The starting design is a 92-residue minibinder with three helices, set against an anaerobic benzoate catabolism transcriptional regulator from Rhodobacterales. All structures and effects described here are computed, and none is measured.

Target sequence: MRLRIKEARLSKGLKQEDVAERIGLSRSYFAQLESGTRQLTPRKQVAIAEVLGVNPTDLVDFSAPDKDDEALLIEAFRSLSPEQRKAWLEWARVAIGSMEDAK

Starting binder sequence: SVELGVRKLLGPMNKIQDELVKKVKKKLGKKKAKQVVKLIHSAFNKIKNHFQKTMKRLHAQGDERGFIIAIGKFVSYAFRLENIVLEIIARN

The predicted pose of the binder on its target:
């Protein structure tokens, strides 16, 4: 997925410091969230969306092409709750079975 | 078929979506719940469409490793959307 924070901020005519101040972050910290060099948590995503007057789902593009990255997948898996990890593993079992059937 | 296999993978995603919609309707006021349900449907449709296109392409290319990696990626997208919705509920 691709972040869309910069586009949304610019469309509202706001500077990085304007948004950062309203959510209690330094401009530098916000710039790192915006560029993707710092992980954007769901809590911060919702807070940024409120400041910008957009939907939280507008700040990411789930349709955008992205790179395959096993390291990022492992990190994402580790960030899940125990219940979500269990559901993920069940989904993986279904997926593996479906891939075998497709062959 | 590959179409049938990809359709089986949508089942768990549809279940997450349905449970989120129920939770939103239970926990939020009528007006806010309508807004959030619309966001859930829109975002899940984008995830599902991207998933189906990606999986068909990887299968056609014979890219088995890419197929497995993509499953993990789309699972993470579904749970990210779930966590965003849970945060909306917590703030309202």
């Amino acid at each position: 997925m691709r972040l869309r924070i910069k586009e949304a901020r610019l469309s509202k005519g706001l500077k990085q410091e304007d948004v950062a101040e309203r959510i209690g972050l330094s401009r530098s910290y916000f710039a790192q969230l915006e560029s993707g060099t710092r992980q954007l948590t769901p809590r911060k995503q919702v807070a940024i969306a409120e400041v910008l007057g957009v939907n939280p789902t507008d700040l990411v593009d789930f349709s955008a092409p992205d790179k395959d990255d096993e390291a990022l997948l492992i990190e994402a898996f580790r960030s899940l709750s125990p219940e979500q990890r269990k559901a993920w593993l069940e989904w993986a079992r279904v997926a593996i079975g479906s891939m075998e059937d497709a062959k | 078929s590959v179409e049938l296999g990809v359709r089986k993978l949508l089942g768990p995603m549809n279940k997450i979506q349905d449970e989120l919609v129920k939770k939103v309707k239970k926990k939020l006021g009528k007006k806010k719940a309508k807004q959030v349900v619309k966001l859930i449907h829109s975002a899940f449709n984008k995830i599902k469409n991207h998933f189906q296109k990606t999986m068909k392409r990887l299968h056609a290319q014979g890219d088995e490793r890419g197929f497995i990696i993509a499953i993990g990626k789309f699972v993470s997208y579904a749970f990210r959307l779930e966590n965003i919705v849970l945060e909306i509920i917590a703030r309202n």

Binder helix 3 supplies most of the interface. It runs along a largely hydrophobic target surface that includes L73, W88, W91 and M99, then reaches a more polar patch around target Q45 and E50. Binder helix 1 also rests on target W91, while helix 2 meets target loop residues N55, F62 and S63. Each mutant is made from the best design so far and compared with it.

The first mutant, K46→E in helix 2, leaves predicted binding about the same. The lysine only grazes target S63, whereas the glutamate lies against target F62 and S63 and hydrogen-bonds to their backbone. It also comes close to target D61, and repulsion between the two acids may cancel the benefit. The edit is not kept.

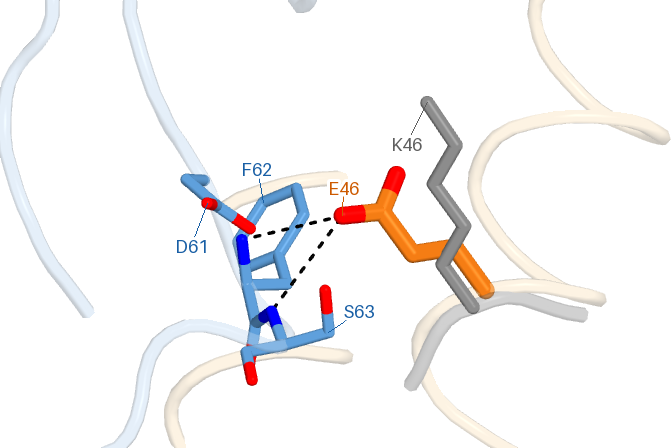
Binder edit K46→E beside target D61, F62 and S63, with the old side chain in gray, the new one in orange and target residues in blue. Each close-up shows one of several predicted models, with close polar atoms joined by dashes; the text counts only contacts that most of the models share.

With R65→N in helix 3, the modelled interface is essentially as good as before. The arginine forms a salt bridge with target E70, and the shorter, neutral asparagine finds no lasting partner. That bridge appears to contribute little, as is common for ion pairs exposed to water. The starting design stays in place.

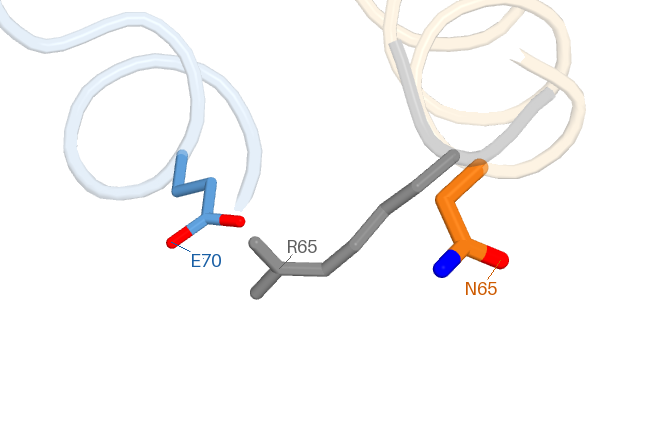
Binder edit R65→N with target E70.

G72→S, further along helix 3, makes no appreciable difference to predicted binding. Glycine has no side chain and hardly reaches target L73 and W88, while serine contacts both. Elsewhere, binder H50 loses its hydrogen bond to the backbone of target F62. A small polar group probably gains little from such hydrophobic neighbours, and the serine is set aside.

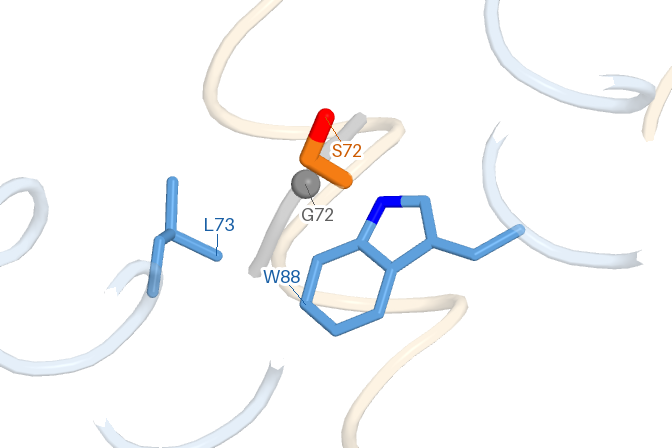
Binder edit G72→S with target L73 and W88.

The F79→L mutant is predicted to bind about as tightly as the starting design. The phenylalanine in helix 3 sits against target L80, Q84 and W88, but leucine only brushes L80, and the hydrogen bond from binder E82 to target Q84 disappears. The contacts do not explain why these losses are tolerated. Phenylalanine is retained.

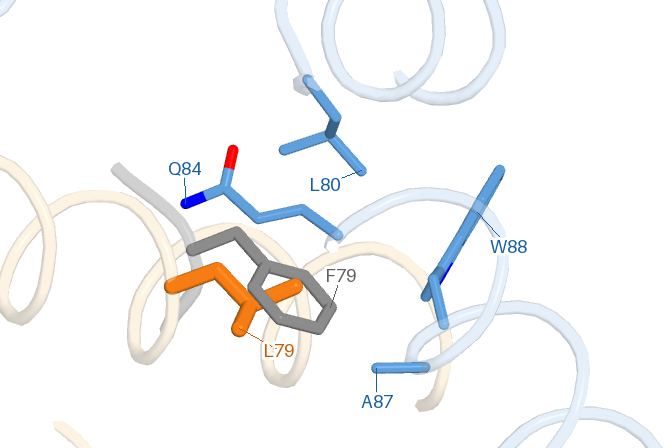
Binder edit F79→L among target L80, Q84, A87 and W88.

With G72→L, the modelled interface improves. Where glycine made almost no contact, leucine packs against target L73, W88 and A92, and its backbone forms a hydrogen bond with W88. Binder H50 again loses its bond to target F62. Since serine at this position brought no gain, the likely advantage is a larger, nonpolar side chain that fills the space between the helices. This mutant becomes the best design so far.

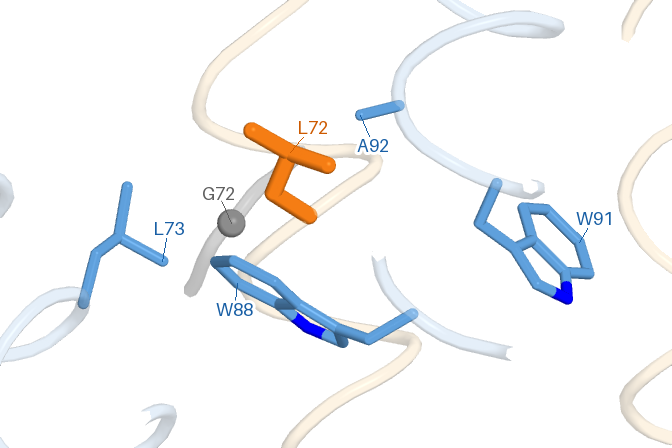
Binder edit G72→L with target L73, W88, W91 and A92.

The double mutant I47→R + L72→V is predicted to bind more weakly. In helix 2, arginine contacts target F62 as isoleucine did, but brings a charge to a nonpolar contact. In helix 3, valine still touches target L73 and W88 but gives up the contact with A92 and the backbone hydrogen bond to W88. Either the charge or the shorter side chain could be responsible, and neither edit is carried forward.

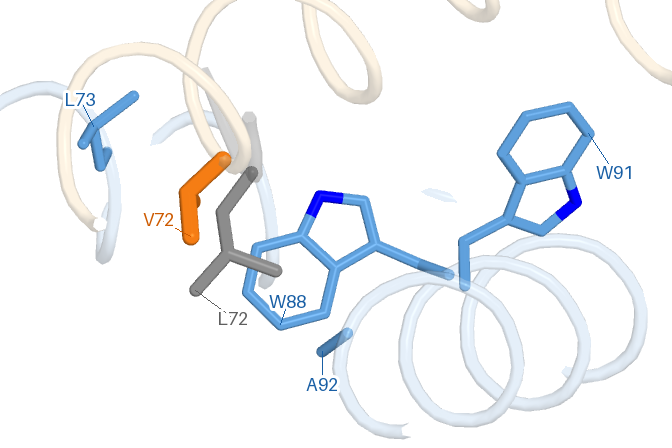
Binder edit L72→V, one of the pair, with target L73, W88, W91 and A92.

R91→Y, at the end of helix 3, has little net effect on predicted binding. The arginine touches target V46 and forms a salt bridge with target E50, whereas tyrosine packs against both. Binder K73, Y77 and L81 pick up contacts, while binder R80 loses its hydrogen bonds to target Q45 and the backbone of target L40. Added packing may roughly offset the lost polar interactions, and the arginine stays.

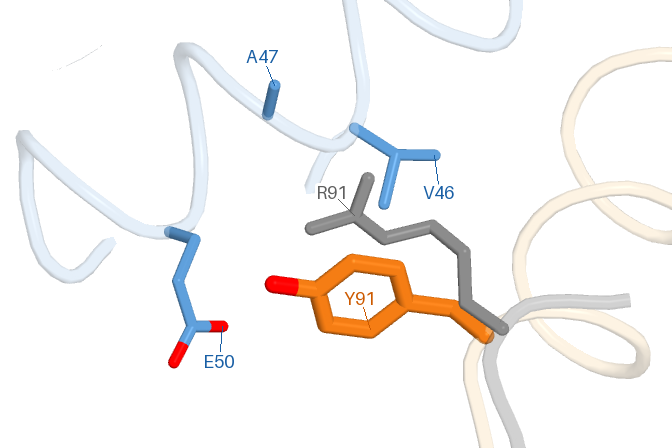
Binder edit R91→Y with target V46, A47 and E50.

After P12→M in helix 1, the modelled interface is neither better nor worse. Proline and methionine both rest on target W91, so the longer side chain finds no new partner. Binder K8 and L72 also come into contact with that tryptophan, but other contacts lapse, including that of binder F79 with target W88. Packing seems to be merely redistributed, and the edit is dropped.

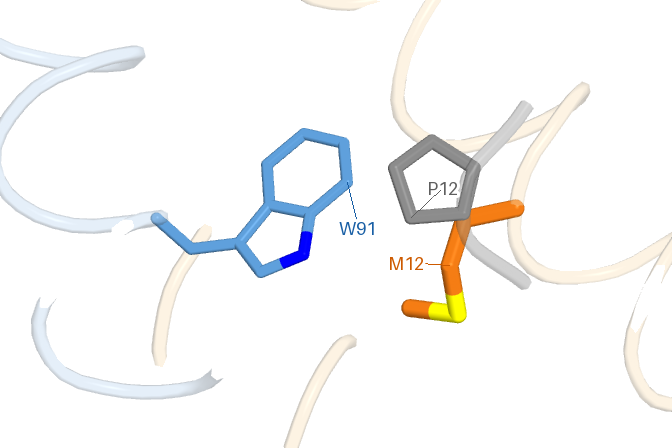
Binder edit P12→M next to target W91.

Y77→E in helix 3 is predicted to bind more weakly, and the mutant cannot be placed on the target with confidence. The tyrosine lies against target M1 and F62, with hydrogen bonds to the M1 backbone and to target D66. Glutamate removes the aromatic surface and could put a negative charge near that aspartate. Without a reliable structure, this explanation remains tentative. The tyrosine is kept.

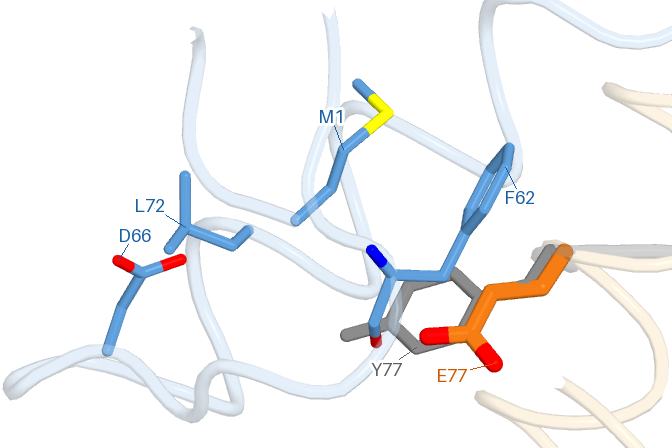
Binder edit Y77→E with target M1, F62, D66 and L72.

L39→M in helix 2 gives a mutant that is predicted to bind much more tightly. Leucine contacts only target N55, while methionine reaches both N55 and T57. Binder I88 also gains a contact with target V46 as binder R91 loses its own. The longer, unbranched side chain plausibly fits this edge of the site better, although the contact changes look modest for so large an effect. The best design so far now carries G72→L + L39→M.

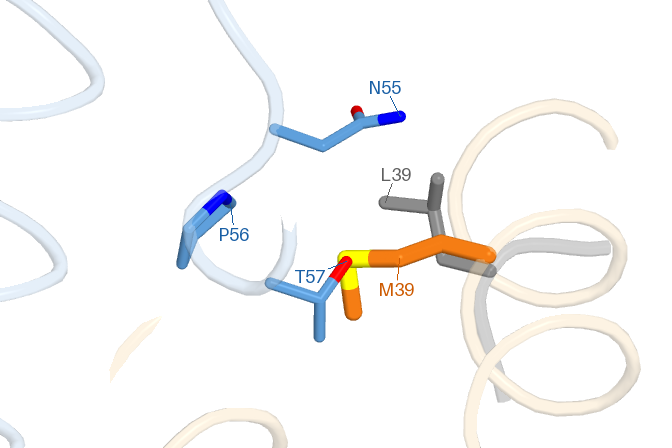
Binder edit L39→M with target N55, P56 and T57.

With I69→W + N83→E, both in helix 3, the modelled interface deteriorates. Tryptophan keeps the isoleucine's contact with target L73 but exchanges target D69 for E70. Glutamate stays against target P42 without the asparagine's hydrogen bond to target Q84. In addition, binder K73 loses a salt bridge with target D69, and binder L72 no longer reaches target A92. The bulky ring may disturb its neighbours, or the missing hydrogen bond may matter, but the two effects cannot be separated. Both edits are discarded.

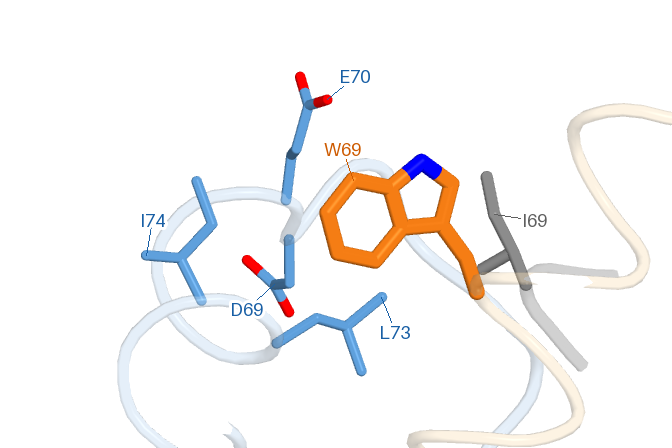
Binder edit I69→W, one of the pair, with target D69, E70, L73 and I74.

The M13→V mutant is predicted to bind more tightly. The methionine in helix 1 lies against target W91, yet valine makes no persistent contact with the target. Elsewhere, binder K73 gains packing with target D69 and binder R91 with target V46, while binder R80 loses touch with target M1. The smaller residue may let the helices settle differently, but the local contacts do not account for the gain. The edit joins the best design so far.

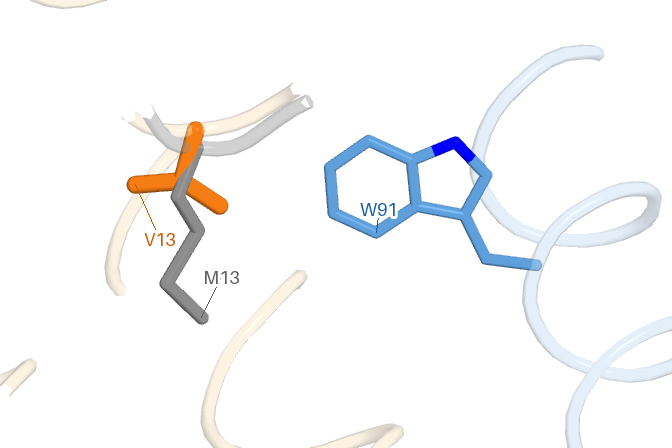
Binder edit M13→V near target W91.

F67→M + V75→I, both in helix 3, improves the modelled interface. Methionine preserves the phenylalanine's contact with target M99. Isoleucine, one carbon larger than valine, keeps target W88 and W91 as partners and adds target A92. Fuller packing beside the tryptophans is a reasonable explanation, though neither edit is tested alone. Both are carried forward.

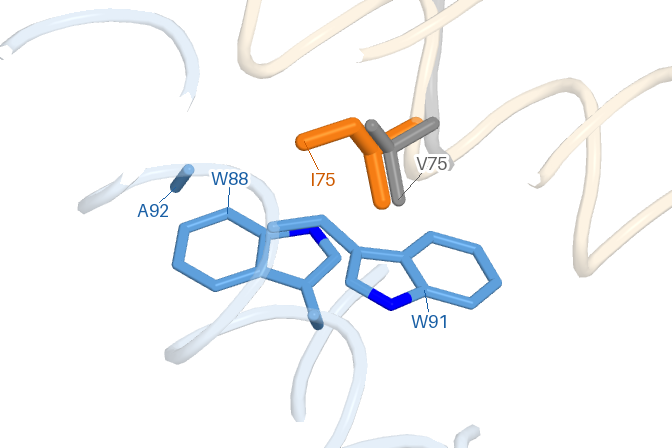
Binder edit V75→I, one of the pair, with target W88, W91 and A92.

Another pair in helix 3, I71→L + E82→N, is predicted to bind far more weakly. Isoleucine spans target A95 and I96, but leucine holds only A95. The glutamate hydrogen-bonds to target Q84, which the shorter asparagine scarcely reaches, and binder F79 also loses target A87. Added contacts with target M1 evidently do not compensate. The same bond to Q84 vanished in the F79→L mutant without penalty, which hints that side-chain shape at binder position 71 matters, but this pair does not isolate it. Neither edit is kept.

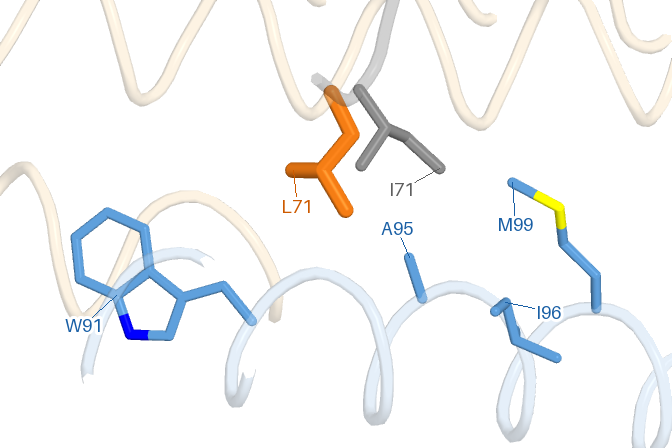
Binder edit I71→L, one of the pair, with target W91, A95, I96 and M99.

Y77→I leaves predicted binding roughly unchanged. In the best design so far, the tyrosine touches target M1 and F62 without its earlier hydrogen bonds, and isoleucine retains the F62 contact. An aromatic ring therefore seems dispensable here. The result for Y77→E may instead reflect charge or lost hydrophobicity, although the two mutants have different backgrounds. The tyrosine remains.

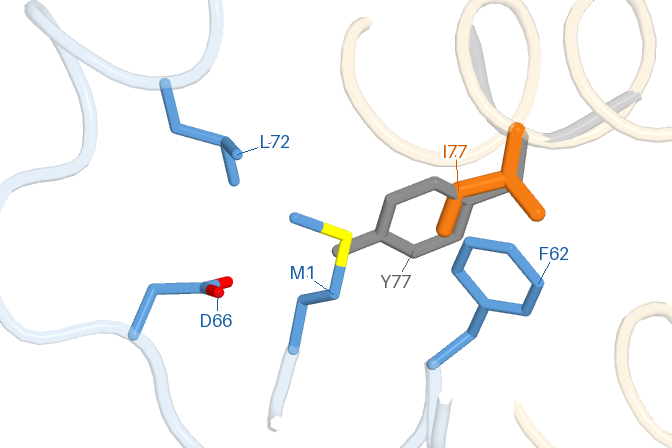
Binder edit Y77→I with target M1, F62, D66 and L72.

With S76→Y in helix 3, the modelled interface holds about level. Serine hydrogen-bonds to target W88, and tyrosine trades that bond for packing against target L72, A76 and L80. Binder I71 shifts its contacts from target I96 to A92 and M99, while binder M67 loses target M99. The gains and losses appear to balance, and the edit is not adopted.

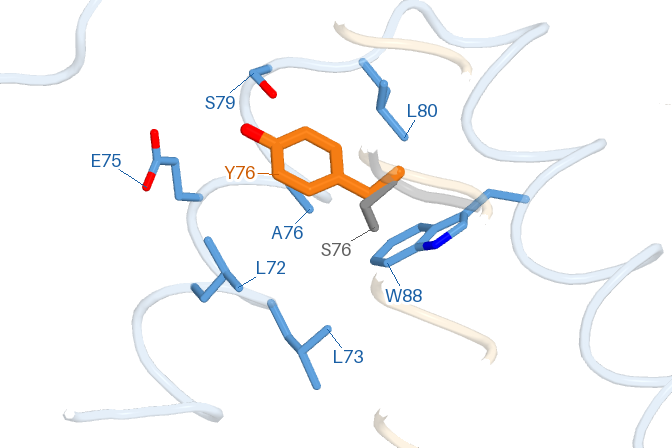
Binder edit S76→Y with nearby target residues, including L72, A76, L80 and W88.

The best design overall carries M13→V + L39→M + F67→M + G72→L + V75→I. It is predicted to bind much more tightly than the starting design, and its interface is modelled with confidence.

Final binder sequence: SVELGVRKLLGPVNKIQDELVKKVKKKLGKKKAKQVVKMIHSAFNKIKNHFQKTMKRLHAQGDERGMIIAILKFISYAFRLENIVLEIIARN

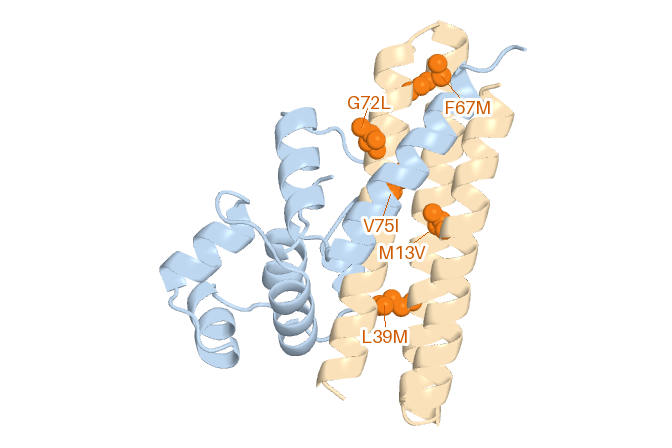
The whole final complex, with the target in pale blue, the binder in pale orange and side chains that differ from the start as orange spheres.

Against this target, the predictions favor a helix 3 that fills the hydrophobic surface around target L73, W88, W91 and A92 with medium-sized aliphatic side chains. Leucine does better than glycine or serine at binder position 72, and isoleucine at 75 is favored in combination with methionine at 67. On the flanking binder helices, the preferred residues are methionine at 39, which reaches target N55 and T57, and valine at 13, despite its lack of steady contact. Binder position 77 accepts either tyrosine or isoleucine against target F62. Polar contacts border this core in the final model: binder K73 pairs with target D66 and D69, binder R80 with target Q45, binder E82 and N83 with target Q84, and binder R91 with target E50.

The predictions disfavor glutamate at binder position 77, as well as the pairs I47→R + L72→V, I69→W + N83→E and especially I71→L + E82→N. Because the responsible edit in each pair is unknown, the cautious choice is to retain binder I47, I69, I71, L72, E82 and N83. Extra contact alone is no guarantee of a better modelled interface, since larger side chains at binder positions 12 and 76 and new hydrogen bonds at 46 bring no clear predicted gain.